The target is a DNA-binding transcriptional regulator of the HxlR family, from Bacillales: MSDPNAQYGFNSKIFPCATELAISLLSGRWKMTIIWKLRDGKKRYGELKSSIPGITHKMLAQQLRELEEIGILQRYVYPVVPPKVEYELTALGHGLTPILEQLDQWGEHFRLPERESLLSNR

The starting binder is a nanobody, with residues numbered sequentially along each chain rather than by an antibody scheme: EVQLVESGGGLVQPGGSLRLSCAASGGTRSIIFSGWFRQAPGKEREFVAAIALSSGSPAYADSVKGRFTISADNSKNTAYLQMNSLKPEDTAVYYCAKNNINFRQDWGQGTLVTVSS

The site centers on a helical stretch of the target that includes Ala91, Leu92, His94, Gly95 and Pro98, along with the neighboring strands. All three of the binder's loops, CDR1, CDR2 and CDR3, touch this stretch. The framework takes part too: binder Phe37 and Phe47 rest against target His94, while binder Glu44 and Arg45 form salt bridges with target Lys42 and Glu88, respectively.

All structures and binding effects described here are computed, not measured in a laboratory. Each trial mutates the working design, the best binder so far, and is compared with it.

The first trial changes Asn99 to His in CDR3. The asparagine lies against target Leu92 and hydrogen bonds to its backbone. With this mutation, binding is predicted to stay about flat, so the starting binder remains the working design. Histidine loses the hydrogen bond but touches target Gly71, Thr90 and Leu92, and the broader packing may make up for the loss.

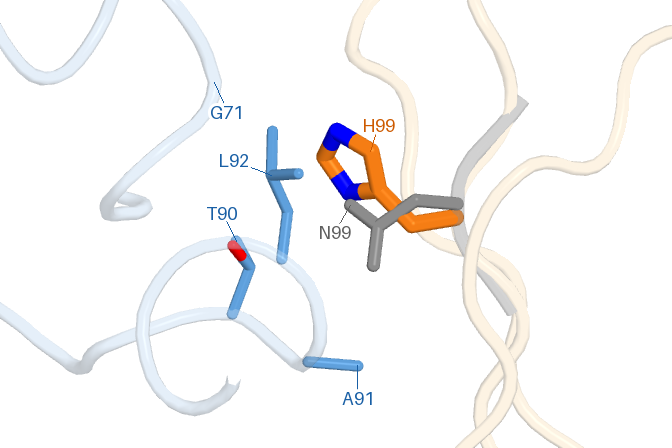
Asn99 to His near target Gly71, Thr90, Ala91 and Leu92, with the old side chain in gray, the new one in orange and the target's residues in blue. Each close-up shows one of several predicted models, with close polar atoms joined by dashes; the text follows the consensus of the predictions, so the two can differ.

Next come Phe33 to Tyr in CDR1 and Phe103 to Arg in CDR3. Phe33 covers target Ala91, Leu92 and Gly95, while Phe103 sits against target Phe10, Ile70, Gly71 and Leu92. This variant gains predicted affinity and becomes the working design. Tyrosine keeps the same partners as the old ring, and arginine makes no lasting contact. The contacts do not explain the gain, and neither mutation can be credited alone.

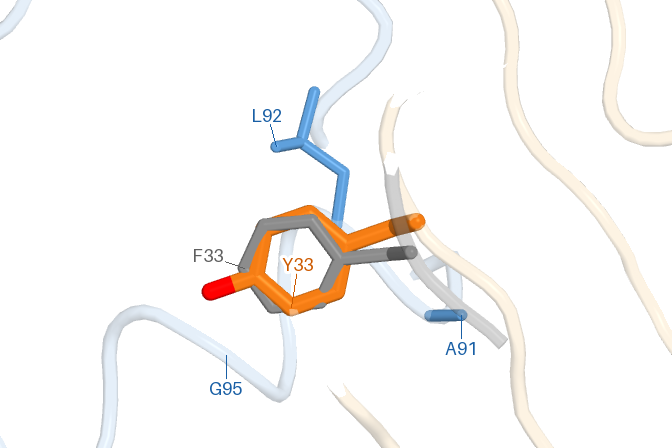
Phe33 to Tyr beside target Ala91, Leu92 and Gly95.

The third trial combines Tyr33 to Ala, Asn99 to His, Arg103 to Gly and Arg104 to Lys. Tyr33 lies on the target helix, and Asn99 now hydrogen bonds to target Thr90 and the backbone of Ala91 and Leu92. Arg103 has no regular partner, and Arg104 leans on target Gln74. Together the mutations make the modelled binder bind worse, and none is kept. Ala33 no longer reaches target Gly95, His99 packs without the hydrogen bonds, Gly103 stays out of contact and Lys104 only grazes target Gln74. Several small losses may be adding up.

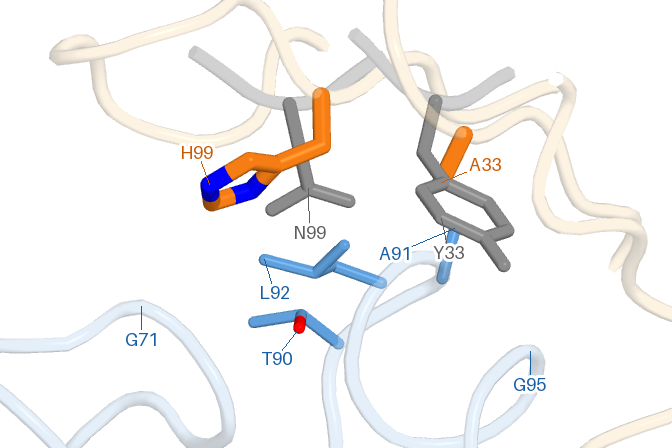
Asn99 to His and Tyr33 to Ala, with target Gly71, Thr90, Ala91, Leu92 and Gly95.

Ser54 to Lys alters a CDR2 residue that has no steady hold on the target. On this prediction, the mutation would make binding little different, and serine stays. Lysine finds no partner either, which suggests that the position lies outside the interface. A backbone hydrogen bond appears between binder Asn102 and target Ile70, without an evident net benefit.

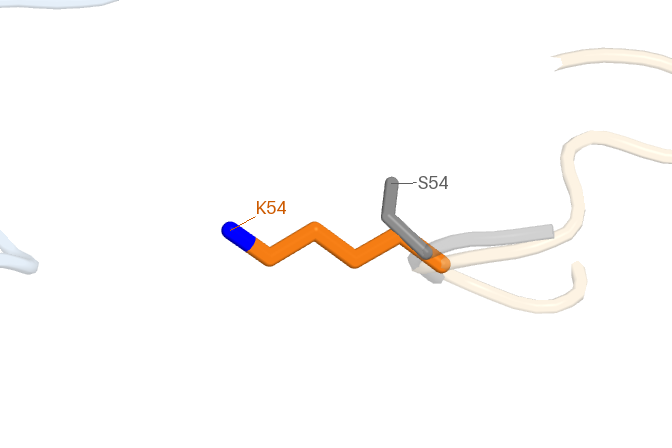
Ser54 to Lys, with no target residue near enough to be drawn.

The fifth trial makes Ser34 to Ile, Ala50 to Gly, Ala59 to Gly and Asn102 to Ser. Ser34 brushes target Ala91, and the other three rest on target Ala91, Pro98 and Phe10, respectively. Given these mutations, the expected binding is greatly diminished, and the working design stands. None of the new residues holds a contact, although binder Asn99 gains a hydrogen bond to the backbone of target Gly71. Replacing alanine with glycine removes a methyl group and frees the backbone, so lost packing and a looser CDR2 are plausible contributors.

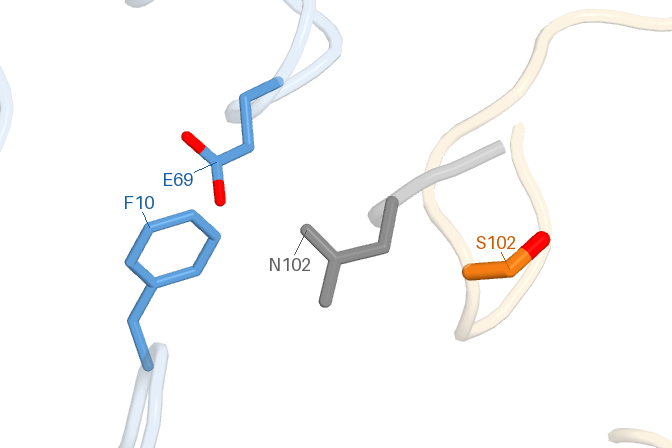
Asn102 to Ser near target Phe10 and Glu69.

Tyr33 to Glu, Ser34 to His, Gly35 to Arg and Asn99 to Ala are then tried together. Tyr33 lies on the helix, Ser34 and Gly35 skim target Ala91, and Asn99 supplies hydrogen bonds along target Thr90 to Leu92. If these mutations are applied, predicted binding drops sharply, so they are discarded. The variant cannot be placed reliably on the target, leaving its contacts unknown. Charge and added bulk probably suit this nonpolar patch poorly, and alanine cannot make asparagine's side-chain hydrogen bonds.

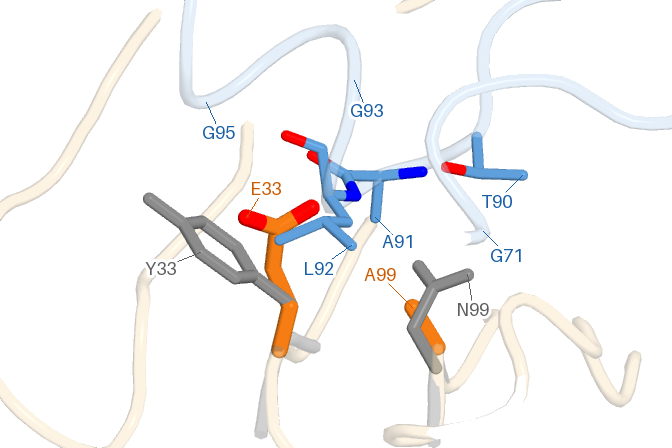
Tyr33 to Glu and Asn99 to Ala, laid onto the earlier design's pose near target Gly71, Thr90, Ala91, Leu92 and Gly95.

The seventh trial pairs Tyr33 to Met with Ala50 to Ile. Both original residues touch target Ala91, and the tyrosine also reaches Leu92 and Gly95. The variant suffers a large loss of predicted affinity and is set aside. No dependable arrangement of the complex emerges. A branched isoleucine may be too big for the space alanine occupies, though its effect cannot be separated from the methionine's.

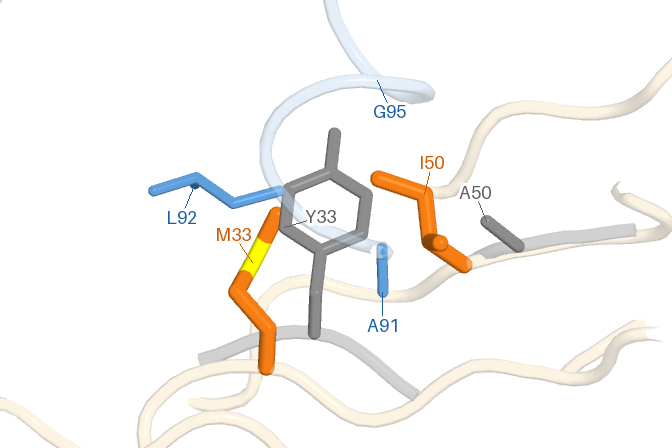
Tyr33 to Met and Ala50 to Ile, with target Ala91, Leu92 and Gly95.

Ala59 to Gln changes just the CDR2 residue that rests on target Pro98. This mutation is predicted to make the nanobody bind far worse, so alanine stays. The variant's placement is too uncertain to read contacts from. A likely explanation is that the binder approaches the helix closely here, where a methyl group fits against the proline ring and a longer, polar side chain does not.

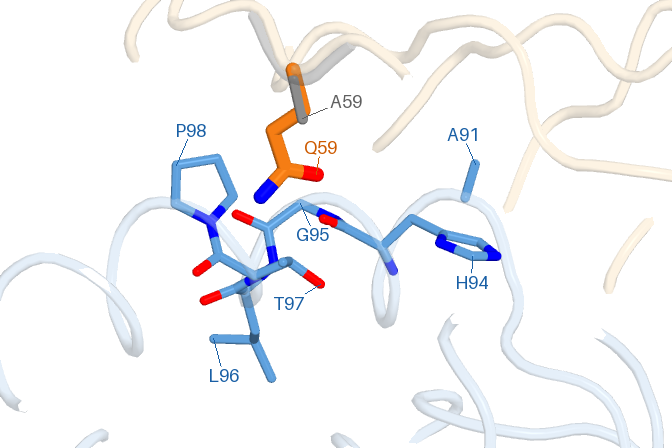
Ala59 to Gln, laid onto the earlier design's pose beside target Ala91 and His94 through Pro98.

The ninth trial is Arg104 to Pro, at the CDR3 position that leans on target Gln74. On this prediction, proline would make binding much weaker, and it is not kept. The binder has no well-defined position on the target. Proline restricts the backbone and lacks an amide hydrogen, so it may distort the loop as well as remove the arginine's contact.

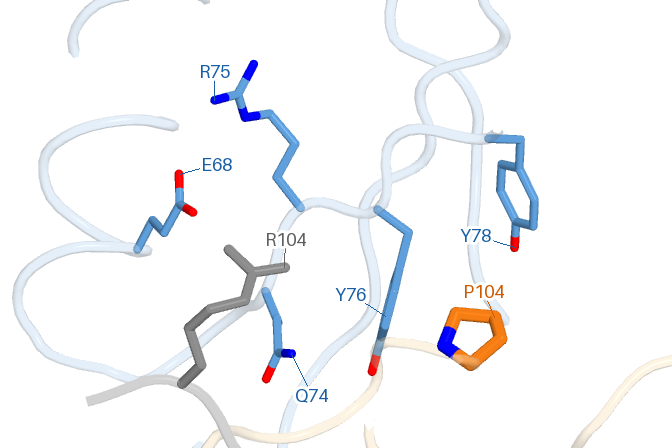
Arg104 to Pro, laid onto the earlier design's pose near target Glu68, Gln74, Arg75, Tyr76 and Tyr78.

Back in CDR1, Ile32 to Gly replaces a side chain that sits against target Leu92. Given this mutation, the expected binding is improved, and the variant becomes the working design. Glycine makes no lasting contact itself, but binder Asn99 gains a hydrogen bond to the backbone of target Gly71, and the backbones of binder Asn102 and target Ile70 pair up. Removing bulk from CDR1 may let CDR3 settle more closely against the target.

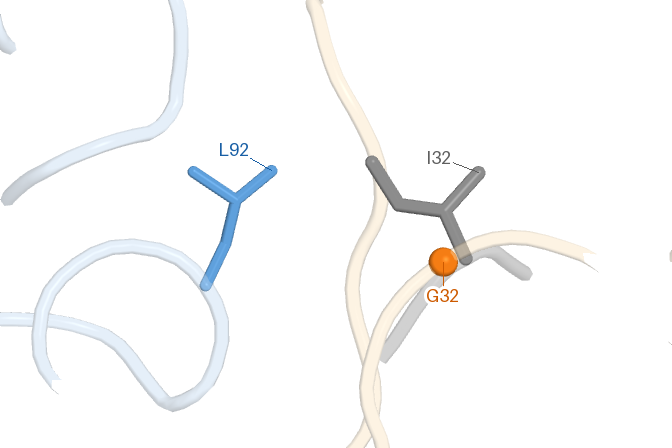
Ile32 to Gly beside target Leu92.

The eleventh trial tests Tyr33 to Ala alone, replacing the ring that covers target Ala91, Leu92 and Gly95. With this mutation, computed binding stays roughly flat, and the working design keeps tyrosine. Alanine still touches target Ala91 and Leu92. Elsewhere, a salt bridge that the working design makes between binder Arg104 and target Glu68 disappears, and binder Asp62 approaches the similarly charged target Glu101. The ring appears dispensable, so the loss in the third trial probably involves the other mutations or their combination.

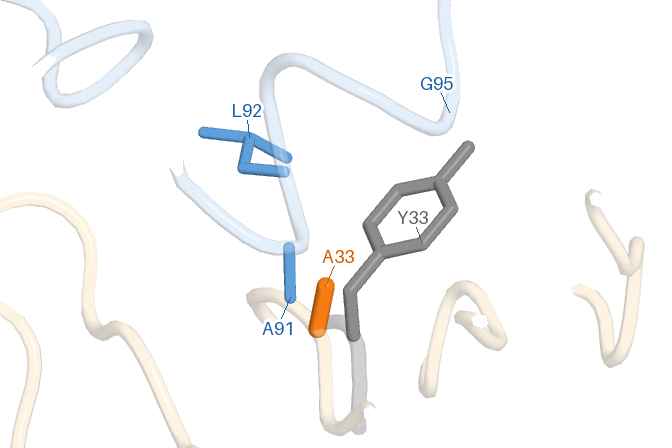
Tyr33 to Ala with target Ala91, Leu92 and Gly95.

The next set is Tyr33 to Leu, Pro58 to Glu, Arg103 to Thr and Arg104 to Gln. Tyr33 covers the same helix patch, Pro58 grazes target Pro98, and Arg103 now brushes target Ile70 and Gly71. Arg104 pairs with target Glu68 and lies along Gln74. This variant loses predicted affinity and is dropped. Leu33 misses target Gly95, while Glu58 and Thr103 remain marginal. Gln104 loses the salt bridge and most of the packing, although binder Arg45 gains a hydrogen bond to target Tyr76. Since the previous trial sheds the Gly95 contact and the salt bridge at little cost, weaker packing on target Gln74 is one candidate cause.

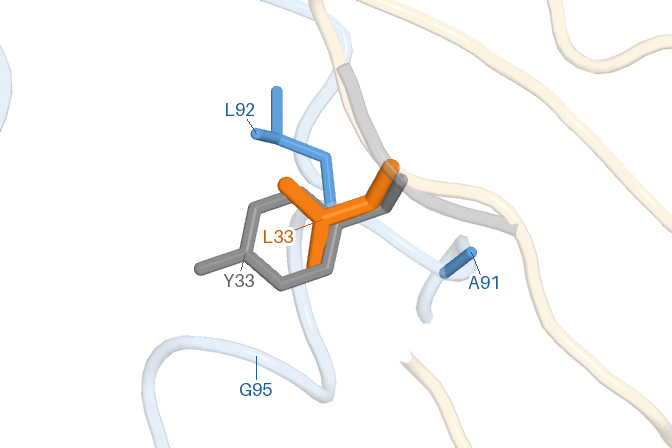
Tyr33 to Leu against target Ala91, Leu92 and Gly95.

Gly32 to Val puts a side chain where glycine has no regular contact. The mutation makes the modelled binder bind worse, so glycine stays. Valine only just reaches target Leu92, and the salt bridge from binder Arg104 to target Glu68 is lost. Valine and isoleucine both branch close to the backbone and both trail glycine, suggesting that this position benefits from space or flexibility.

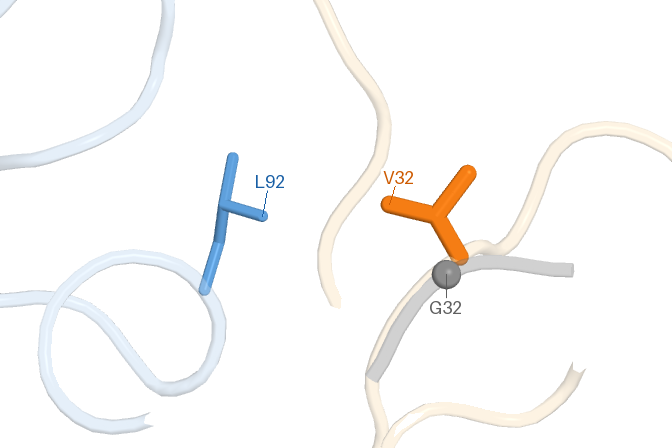
Gly32 to Val next to target Leu92.

The fourteenth trial combines Tyr33 to Ala, Ala52 to Leu, Asn102 to Gly and Gln105 to Asn. Tyr33 lies on the helix, while Ala52 has no steady partner. Asn102 touches target Phe10 and hydrogen bonds to the backbone of Glu69 and Ile70. Gln105 rests on target Thr90 and hydrogen bonds with Gln74 and Ala91. On this prediction, the set would make binding stronger, and all four mutations enter the working design.

Leu52 now reaches target Gly95, which Ala33 leaves uncovered. A glycine leaves a shallow hollow on a helix surface, and leucine may fill it well. Gly102 keeps only the backbone bond to target Ile70, and Asn105 preserves glutamine's contacts while adding packing on target Gln74. Binder Arg104 trades its salt bridge for a hydrogen bond to the backbone of target Arg75, and binder Ala50 comes away from target Ala91. The gain cannot be assigned to any one mutation.

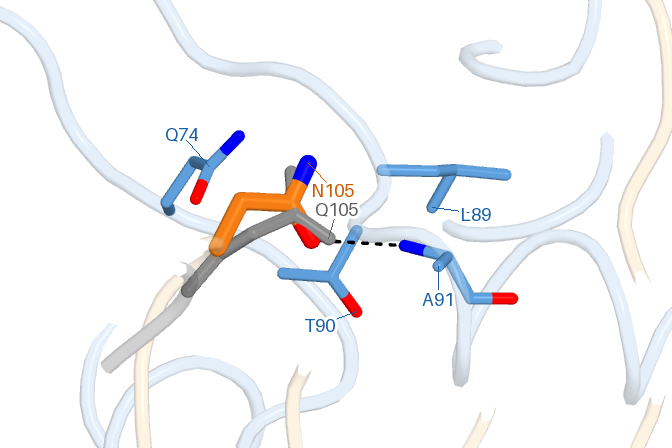
Gln105 to Asn among target Gln74, Leu89, Thr90 and Ala91.

Gly32 to Phe, Leu52 to Ala, Ala59 to Tyr and Asn100 to Trp follow as a group. Gly32 and Asn100 lightly touch target Leu92, while Leu52 and Ala59 sit on target Gly95 and Pro98, respectively. Given these mutations, the expected binding is greatly diminished, and none is kept. Phe32 and Ala52 hold no contact, Trp100 grazes target Ile70, and Tyr59 spreads over target His94, Thr97 and Pro98. Binder Ala50 regains target Ala91, but CDR3 loses Asn99's packing on target Thr90 and Arg104's bond to target Arg75. The large rings may shift the loops at a cost that the tyrosine's extra contacts cannot repay.

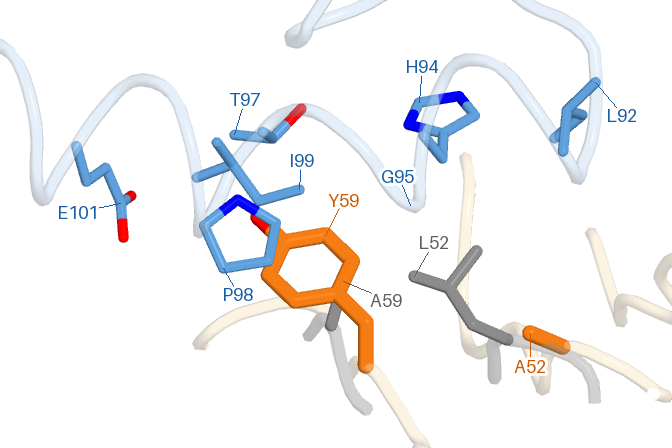
Ala59 to Tyr and Leu52 to Ala, with target residues including His94, Gly95, Thr97 and Pro98.

Leu52 to Pro changes the CDR2 side chain covering target Gly95. If it is applied, predicted binding goes down, so leucine stays. Proline scarcely reaches that glycine, although binder Ala50 again meets target Ala91. The result fits a useful role for leucine's reach, though proline's backbone constraint could also contribute.

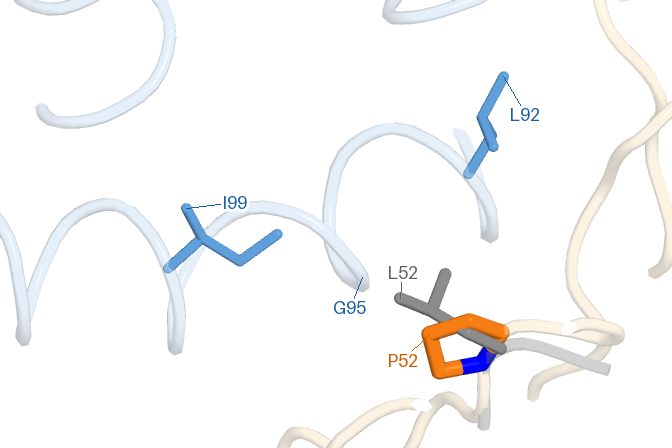
Leu52 to Pro near target Leu92, Gly95 and Ile99.

The best design overall comes from the fourteenth trial. Relative to the start, it carries Ile32 to Gly, Phe33 to Ala, Ala52 to Leu, Asn102 to Gly, Phe103 to Arg and Gln105 to Asn. It is predicted to bind far better than the starting nanobody, and its interface is modelled with confidence.

Its sequence is: EVQLVESGGGLVQPGGSLRLSCAASGGTRSIGASGWFRQAPGKEREFVAAILLSSGSPAYADSVKGRFTISADNSKNTAYLQMNSLKPEDTAVYYCAKNNIGRRNDWGQGTLVTVSS

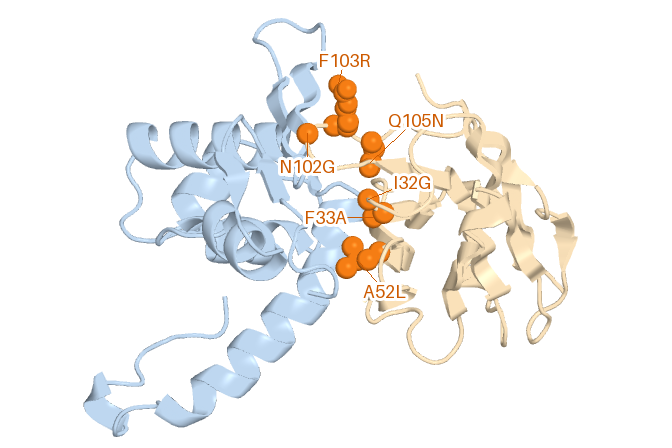
The whole final complex, with the target in pale blue, the binder in pale orange and the side chains that differ from the start as orange spheres.

Against this target, the predictions favor nonpolar side chains sized to fit the helix: alanine at binder position 59 against target Pro98, and leucine at 52 reaching toward target Gly95. At binder position 33, alanine serves about as well as tyrosine over target Ala91 and Leu92, and glycine does best of the residues tried at 32. The framework supplies Phe37 and Phe47 against target His94, Glu44 and Arg45 for salt bridges, and Arg45 and Trp107 for hydrogen bonds to target Tyr76, though no trial tests these residues.

In CDR3, the predictions favor a loop held largely by hydrogen bonds, many to the target's backbone. Binder Asn99 bonds to target Gly71, Thr90 and Leu92, although histidine there fares similarly in the starting design. Binder Gly102 pairs with target Ile70, while the long Arg104 and the short amide of Asn105 both lie against target Gln74 and bond to nearby backbone. The clearest things to avoid are glutamine at binder position 59, proline at 104 or 52, and valine or isoleucine at 32. Resizing Ala50, putting glycine or tyrosine at 59, and adding charge across 33 to 35 also look unfavorable, though that evidence comes only from combined mutations.